# Designing a nanobody against 8-oxo-dGTP diphosphatase

The target is 8-oxo-dGTP diphosphatase from a Gammaproteobacteria bacterium.

Target sequence: MQVVAGILQDADARYLITDRANAKSMQDFWEFPGGKLMQGESTADALSRELNEELGIRITAFEHFFSLEHDYPDIRVAIEFFLVGEWQGKPSGVEGQSLQWVSVDDLGESKLLPADQPLVEALRRR

Starting nanobody, numbered sequentially along its chain: QVQLVESGGGLVQAGGSLRLSCAASGRTFSIIAMGWFRQAPGKEREFVAAIIRISGSTYYADSVKGRFTISRDNAKNTVYLQMNSLKPEDTAVYYCAAEEGIILALDEEEFYDYWGQGTQVTVSS

Every structure and binding outcome described here is computed rather than measured.

## Candidate 1

Problem: What happens when the binder's CDR3 loop takes Glu99 to Asp and Ala105 to Leu?

Solution: Predicted affinity rises. The shorter Asp99 still hydrogen-bonds to and rests against target Tyr72. Leu105 packs against target Met26, which alanine only grazes. The added hydrophobic contact may explain the gain, though neither change is tested alone. Both enter the template, the best design so far and the basis for the next candidate.

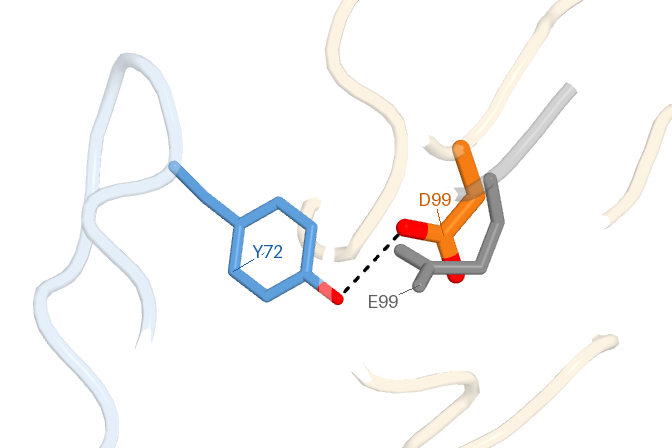
Glu99 to Asp beside target Tyr72, with the old side chain gray, the new one orange and the target blue. These views use one predicted model apiece and draw its polar contacts as dashes; the text follows the consensus of the predictions, so the two can differ.

## Candidate 2

Problem: How does the binder fare with Leu104 to Phe in CDR3?

Solution: The change is predicted to strengthen binding. Phe104 keeps leucine's contacts with target Val77 and Ile79 and also reaches Met1, so the larger ring probably covers these hydrophobic strand residues more fully. Elsewhere, binder Ile102 gains contact with target His70, while binder Tyr59 loses a hydrogen bond to the backbone of target Met26. Phe104 joins the template.

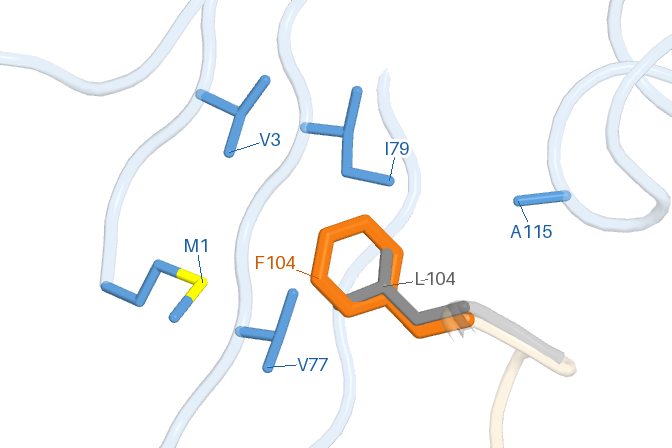
Leu104 to Phe near target Met1, Val77 and Ile79.

## Candidate 3

Problem: What follows from Asp99 to Leu, Phe104 to Trp and Asp113 to Glu, all in CDR3?

Solution: Predicted affinity falls sharply, and no reliable binding arrangement emerges. Leucine cannot reproduce Asp99's side-chain hydrogen bond to target Tyr72. Tryptophan may crowd the target's Met1, Val77 and Ile79, and the longer glutamate may misalign the hydrogen bond to target His70. Any of these could contribute, and none is kept.

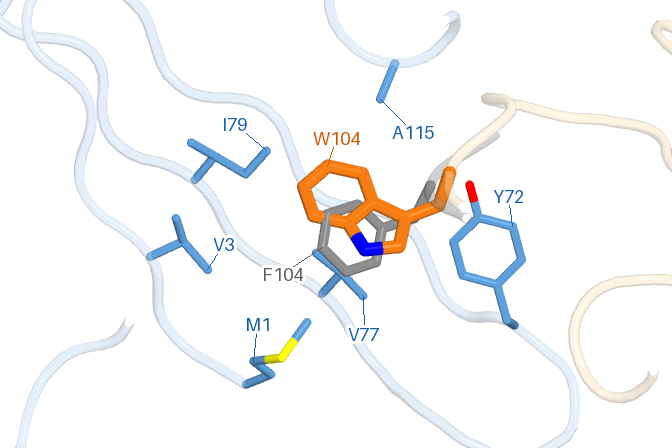
Phe104 to Trp near target Met1, Val3, Val77 and Ile79.

## Candidate 4

Problem: What do Phe104 to Leu, Glu108 to Tyr and Phe111 to Met do together in CDR3?

Solution: They are predicted to weaken binding greatly, leaving the binder's placement uncertain. In the template, Phe104 covers target Met1, Val77 and Ile79, and Phe111 lies against target Tyr72, Ile75 and Val77. Removing both rings plausibly loosens this packing, although replacing Glu108, which only brushes target Ser25, may matter too. The template stays.

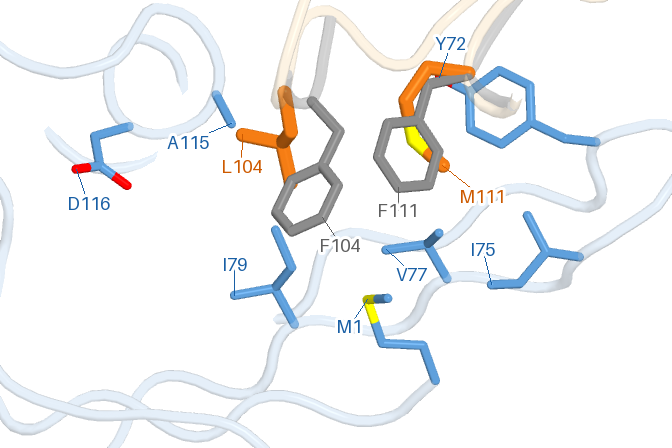
Phe104 to Leu and Phe111 to Met, overlaid on the template's pose, near target Met1, Tyr72, Ile75 and Val77.

## Candidate 5

Problem: What is the effect of Glu110 to Leu in CDR3?

Solution: Predicted affinity is about the same. Glutamate only skims target Tyr72 and Ile75, and leucine is similarly loose against these and Asp74. The position seems too peripheral for its charge to matter much. The template keeps glutamate.

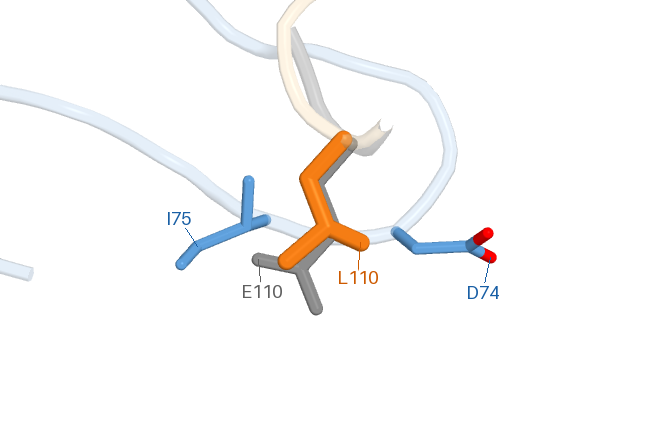
Glu110 to Leu beside target Asp74 and Ile75.

## Candidate 6

Problem: How does CDR3 respond to Glu100 to Arg, Leu106 to Pro and Phe111 to Leu?

Solution: Predicted affinity falls steeply, with no dependable model of the complex. In the template, Glu100 grazes target His70, and Leu106 grazes target Met26 and Pro114. The charge reversal, proline's constraint on the backbone or the loss of Phe111's ring against target Tyr72, Ile75 and Val77 could each be responsible. All are discarded.

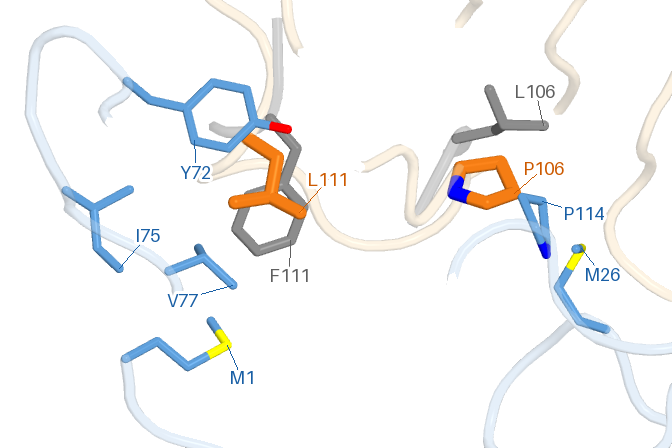
Phe111 to Leu and Leu106 to Pro with target Met26, Tyr72, Ile75, Val77 and Pro114.

## Candidate 7

Problem: What comes of pairing Ile102 to Leu with Phe104 to Leu in CDR3?

Solution: The pair is predicted to weaken binding. Leu102 keeps the backbone hydrogen bond to target Tyr72 but loses target Leu68. Leu104 holds target Val77 while giving up Met1 and Ile79. Thinner hydrophobic coverage of the strands is a likely cause, and the template stands.

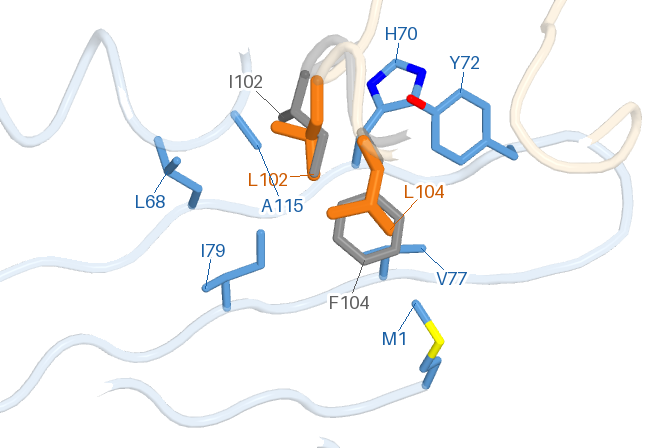
Ile102 to Leu and Phe104 to Leu near target Met1, Leu68, Val77 and Ile79.

## Candidate 8

Problem: What if CDR3 carries Ile102 to Leu, Leu105 to Phe and Tyr112 to Ser?

Solution: Predicted affinity falls a long way. Residue 105 leaves target Met26 for Val3 and Ile79, while binder Phe104 loses target Met1, Val77 and Ile79, suggesting that the new ring displaces its neighbor. Leu102 stays on the strands, and Ser112, like tyrosine, only brushes target Tyr72 and Pro73. A new contact between binder Glu108 and target Lys24 apparently cannot compensate. Nothing carries forward.

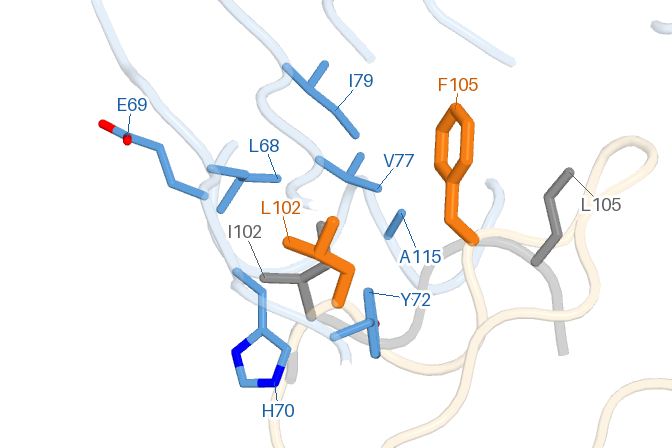
Ile102 to Leu and Leu105 to Phe with target Leu68, His70, Tyr72 and Ile79.

## Candidate 9

Problem: Where do Gly101 to Ala and Asp113 to Thr in CDR3 lead?

Solution: They are predicted to weaken binding severely, and the binder finds no convincing position. Gly101 has little contact with target His70 and Tyr72 but may permit a backbone shape that alanine resists. Threonine may also lose Asp113's hydrogen bond to target His70. These effects cannot be separated here, and both changes are dropped.

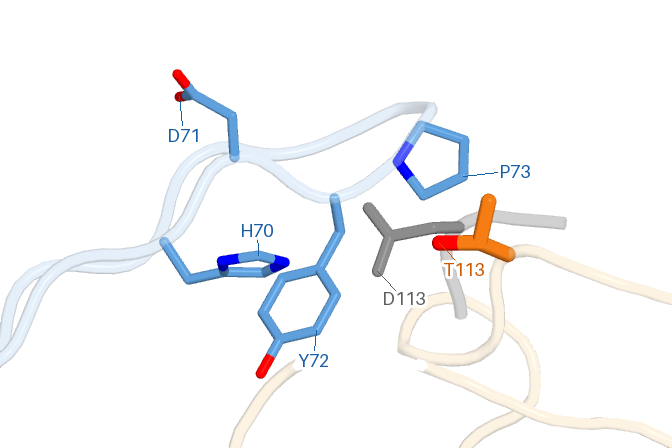
Asp113 to Thr beside target His70 and Tyr72.

## Candidate 10

Problem: How does Glu110 to Val in CDR3 compare with the template?

Solution: Predicted affinity holds roughly steady. Valine settles against target Ile75, which glutamate only skims, so an added hydrophobic contact does not guarantee a better design. The template is unchanged.

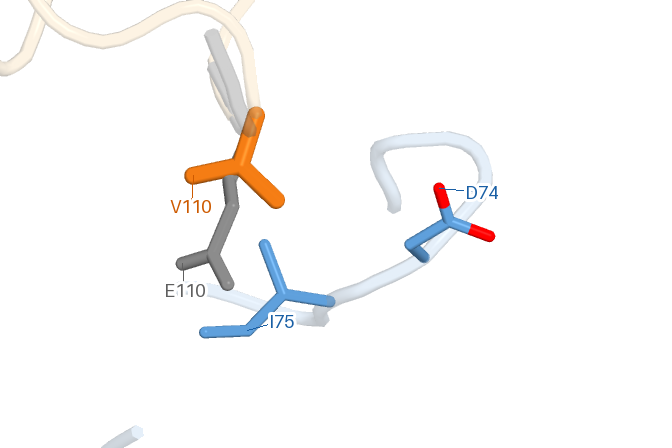
Glu110 to Val beside target Asp74 and Ile75.

## Candidate 11

Problem: What does binder Ile102 to Leu do on its own?

Solution: Predicted affinity falls. Both residues touch target Leu68, Glu69, His70 and Val77 and make the backbone hydrogen bond to Tyr72, so the contacts do not explain the difference. Isoleucine branches closer to the backbone, which may suit the local shape better. It stays in the template.

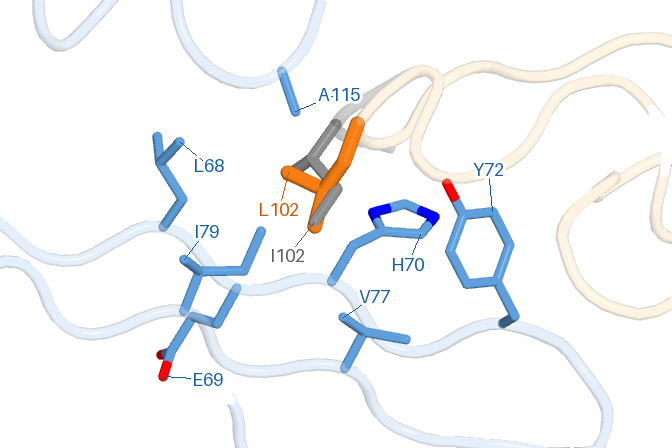
Ile102 to Leu near target Leu68, Glu69, His70, Tyr72 and Val77.

## Candidate 12

Problem: What results from Gly101 to Asn with Ile102 to Lys in CDR3?

Solution: Binding is predicted to weaken markedly, and the modelled complex is unreliable. Lysine brings a charge to where isoleucine meets the target's hydrophobic Leu68 and Val77, while asparagine adds bulk near target His70 and Tyr72. Either could unseat the loop, and neither is retained.

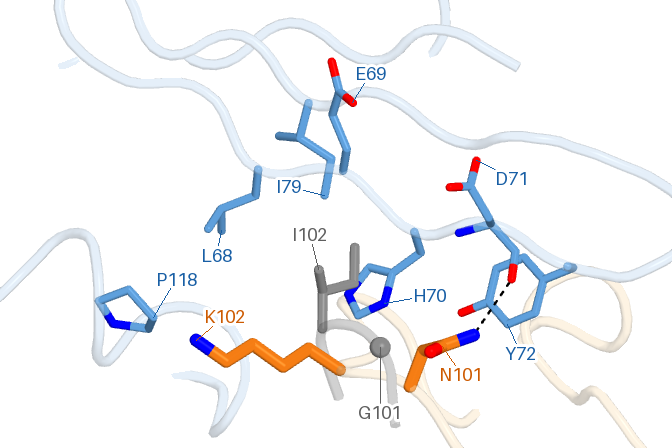
Ile102 to Lys and Gly101 to Asn near target Leu68, His70 and Tyr72.

## Candidate 13

Problem: What happens with Tyr112 to Thr alone in CDR3?

Solution: Predicted affinity falls heavily, with no trustworthy placement of the binder. Tyr112 only brushes target Tyr72 and Pro73, too little to explain the result. Its ring may instead support the shape of CDR3 within the nanobody. The template keeps tyrosine.

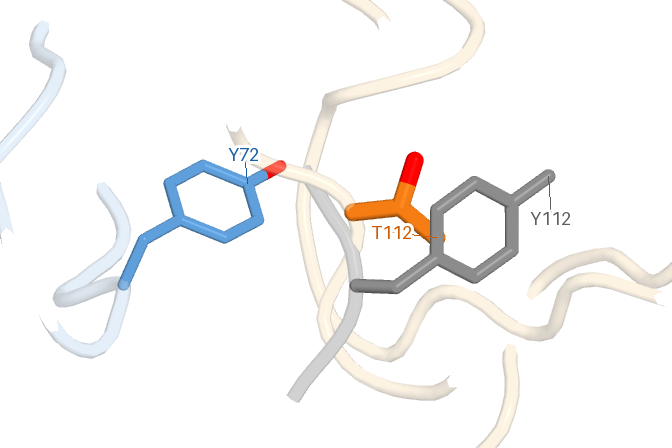
Tyr112 to Thr beside target Tyr72.

## Candidate 14

Problem: How does the binder fare with Phe29 to Asp in CDR1, plus Ile103 to Leu and Glu110 to Leu in CDR3?

Solution: The combination is predicted to strengthen binding. Binder residue 29 has no steady target contact before or after. Leu103 stays against target Pro114 but loses a backbone hydrogen bond with target Ala115, while binder Tyr59 gains contact with Pro114. Leu110 remains peripheral and makes little difference alone in candidate 5. The contacts offer no clear explanation, and no single change can take the credit. All three enter the template.

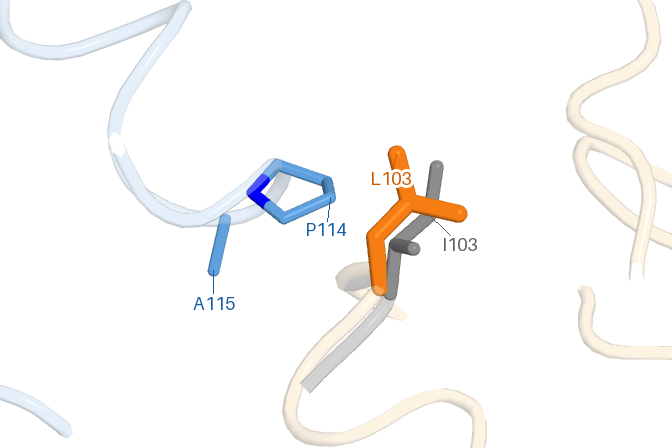
Ile103 to Leu beside target Pro114 and Ala115.

## Candidate 15

Problem: What is the effect of binder Ile102 to Tyr?

Solution: There is a large fall in predicted affinity. Tyrosine keeps the backbone hydrogen bond to target Tyr72 and reaches Ala115, but no longer packs against the target's His70, Tyr72 or Val77. Binder Tyr59 also loses target Pro114, and binder Asp107 loses its packing against target Ser25 and its hydrogen bond to the Met26 backbone. The bulky ring seems to shift the wider interface, so Ile102 remains.

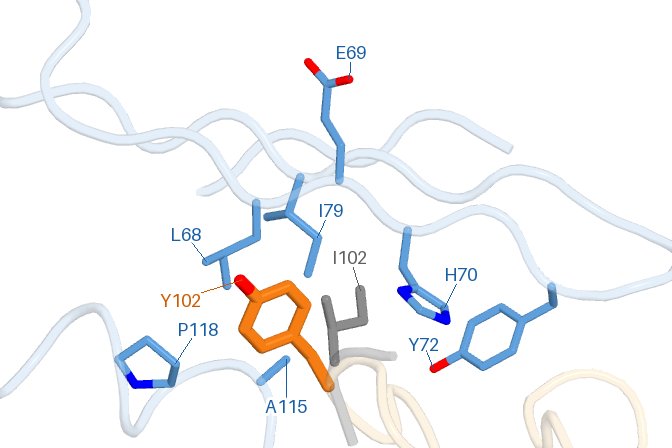
Ile102 to Tyr near target Leu68, Glu69, His70, Tyr72 and Ala115.

## Candidate 16

Problem: What do Gly101 to Leu, Leu110 to Ala and Asp113 to Asn do in CDR3?

Solution: They are predicted to weaken binding greatly, leaving no credible bound arrangement. Position 110 tolerates other residues, so suspicion falls on added bulk at 101 and lost charge at 113, both beside target His70 and Tyr72. Neither is isolated, and the template stands.

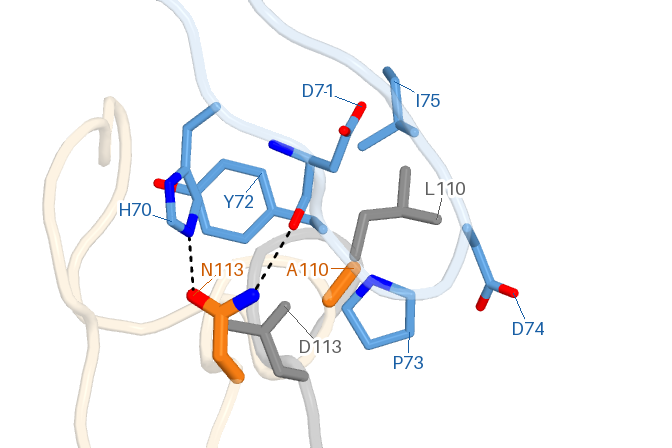
Asp113 to Asn and Leu110 to Ala near target His70, Tyr72, Asp74 and Ile75.

## Candidate 17

Problem: What follows from Glu100 to Leu and Asp107 to His in CDR3?

Solution: Predicted affinity falls sharply. Residue 100 only grazes target His70 either way. Asp107 hydrogen-bonds to target Ser25 and the Met26 backbone, whereas histidine merely rests against Met26. Binder Glu108 also loses its hydrogen bond to Ser25. Losing this polar network is a plausible cause, though Leu100 may contribute. Neither change is kept.

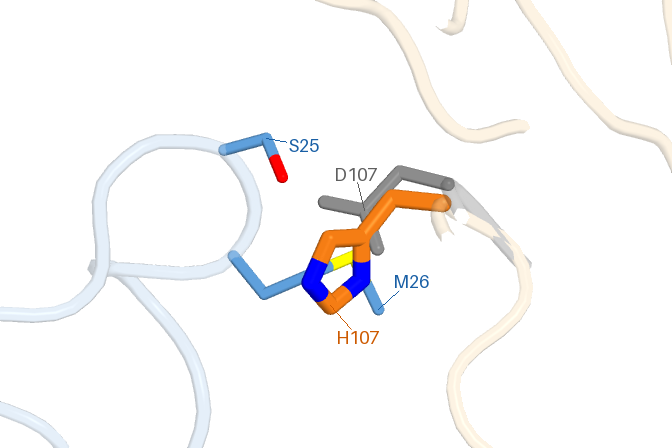
Asp107 to His beside target Ser25 and Met26.

## Candidate 18

Problem: How does the binder respond to Phe111 to Pro?

Solution: Binding is predicted to weaken drastically, and the complex cannot be modelled with confidence. Proline removes the aromatic surface that meets target Tyr72, Ile75 and Val77, and it restricts the backbone. Either effect could account for the loss. Phe111 stays.

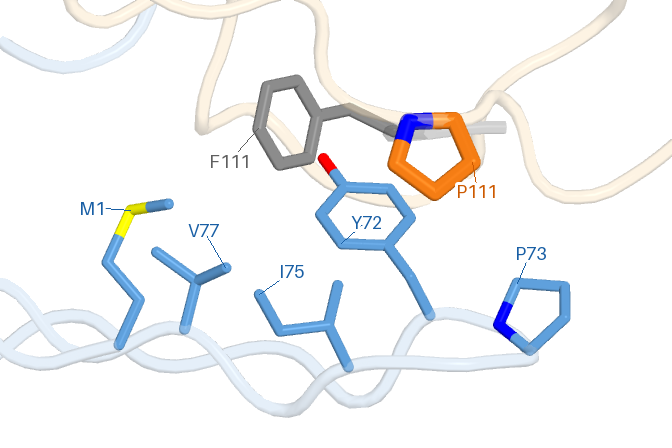
Phe111 to Pro near target Tyr72, Ile75 and Val77.

## The final design

Candidate 14 is the best overall, with a confidently modelled interface and predicted affinity far above that of the starting nanobody. It carries Phe29 to Asp, Glu99 to Asp, Ile103 to Leu, Leu104 to Phe, Ala105 to Leu and Glu110 to Leu.

Final sequence: QVQLVESGGGLVQAGGSLRLSCAASGRTDSIIAMGWFRQAPGKEREFVAAIIRISGSTYYADSVKGRFTISRDNAKNTVYLQMNSLKPEDTAVYYCAADEGILFLLDEELFYDYWGQGTQVTVSS

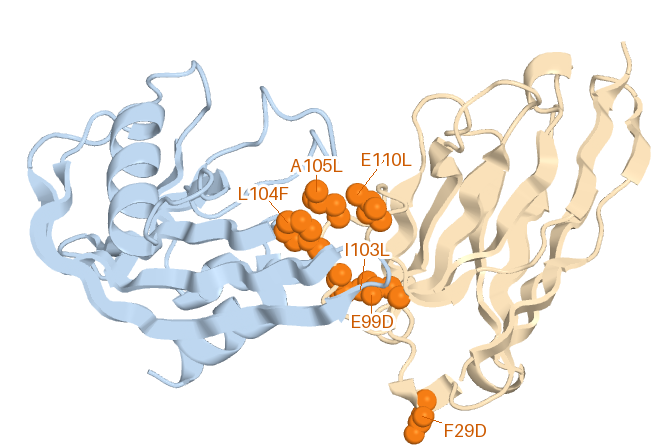
The final complex, with the target pale blue, the binder pale orange and side chains that differ from the start as orange spheres.

## What this target wants from a binder

The predictions favor a CDR3 that lays closely fitting hydrophobic side chains across the target's strands. Ile102 meets target Leu68, His70 and Val77, and outperforms both leucine and tyrosine. Phe104 covers target Met1, Val77 and Ile79, while Phe111 covers target Tyr72, Ile75 and Val77. Alongside them, binder Leu105 meets target Met26, and binder Ile52, Tyr59, Leu103 and Leu106 gather around target Pro114.

The favored design uses acidic side chains for hydrogen bonds: Asp99 to target Tyr72, Asp113 to target His70, and Asp107 and Glu108 to the target loop at Ser25. Their individual importance is less certain, since each is changed only alongside other residues.

The predictions argue against proline at binder position 111 and threonine at 112, even though Tyr112 has little target contact. They also disfavor combinations that replace Gly101, remove the aspartates or put phenylalanine at 105. Position 110 is more forgiving, accepting glutamate, leucine or valine with similar predicted affinity.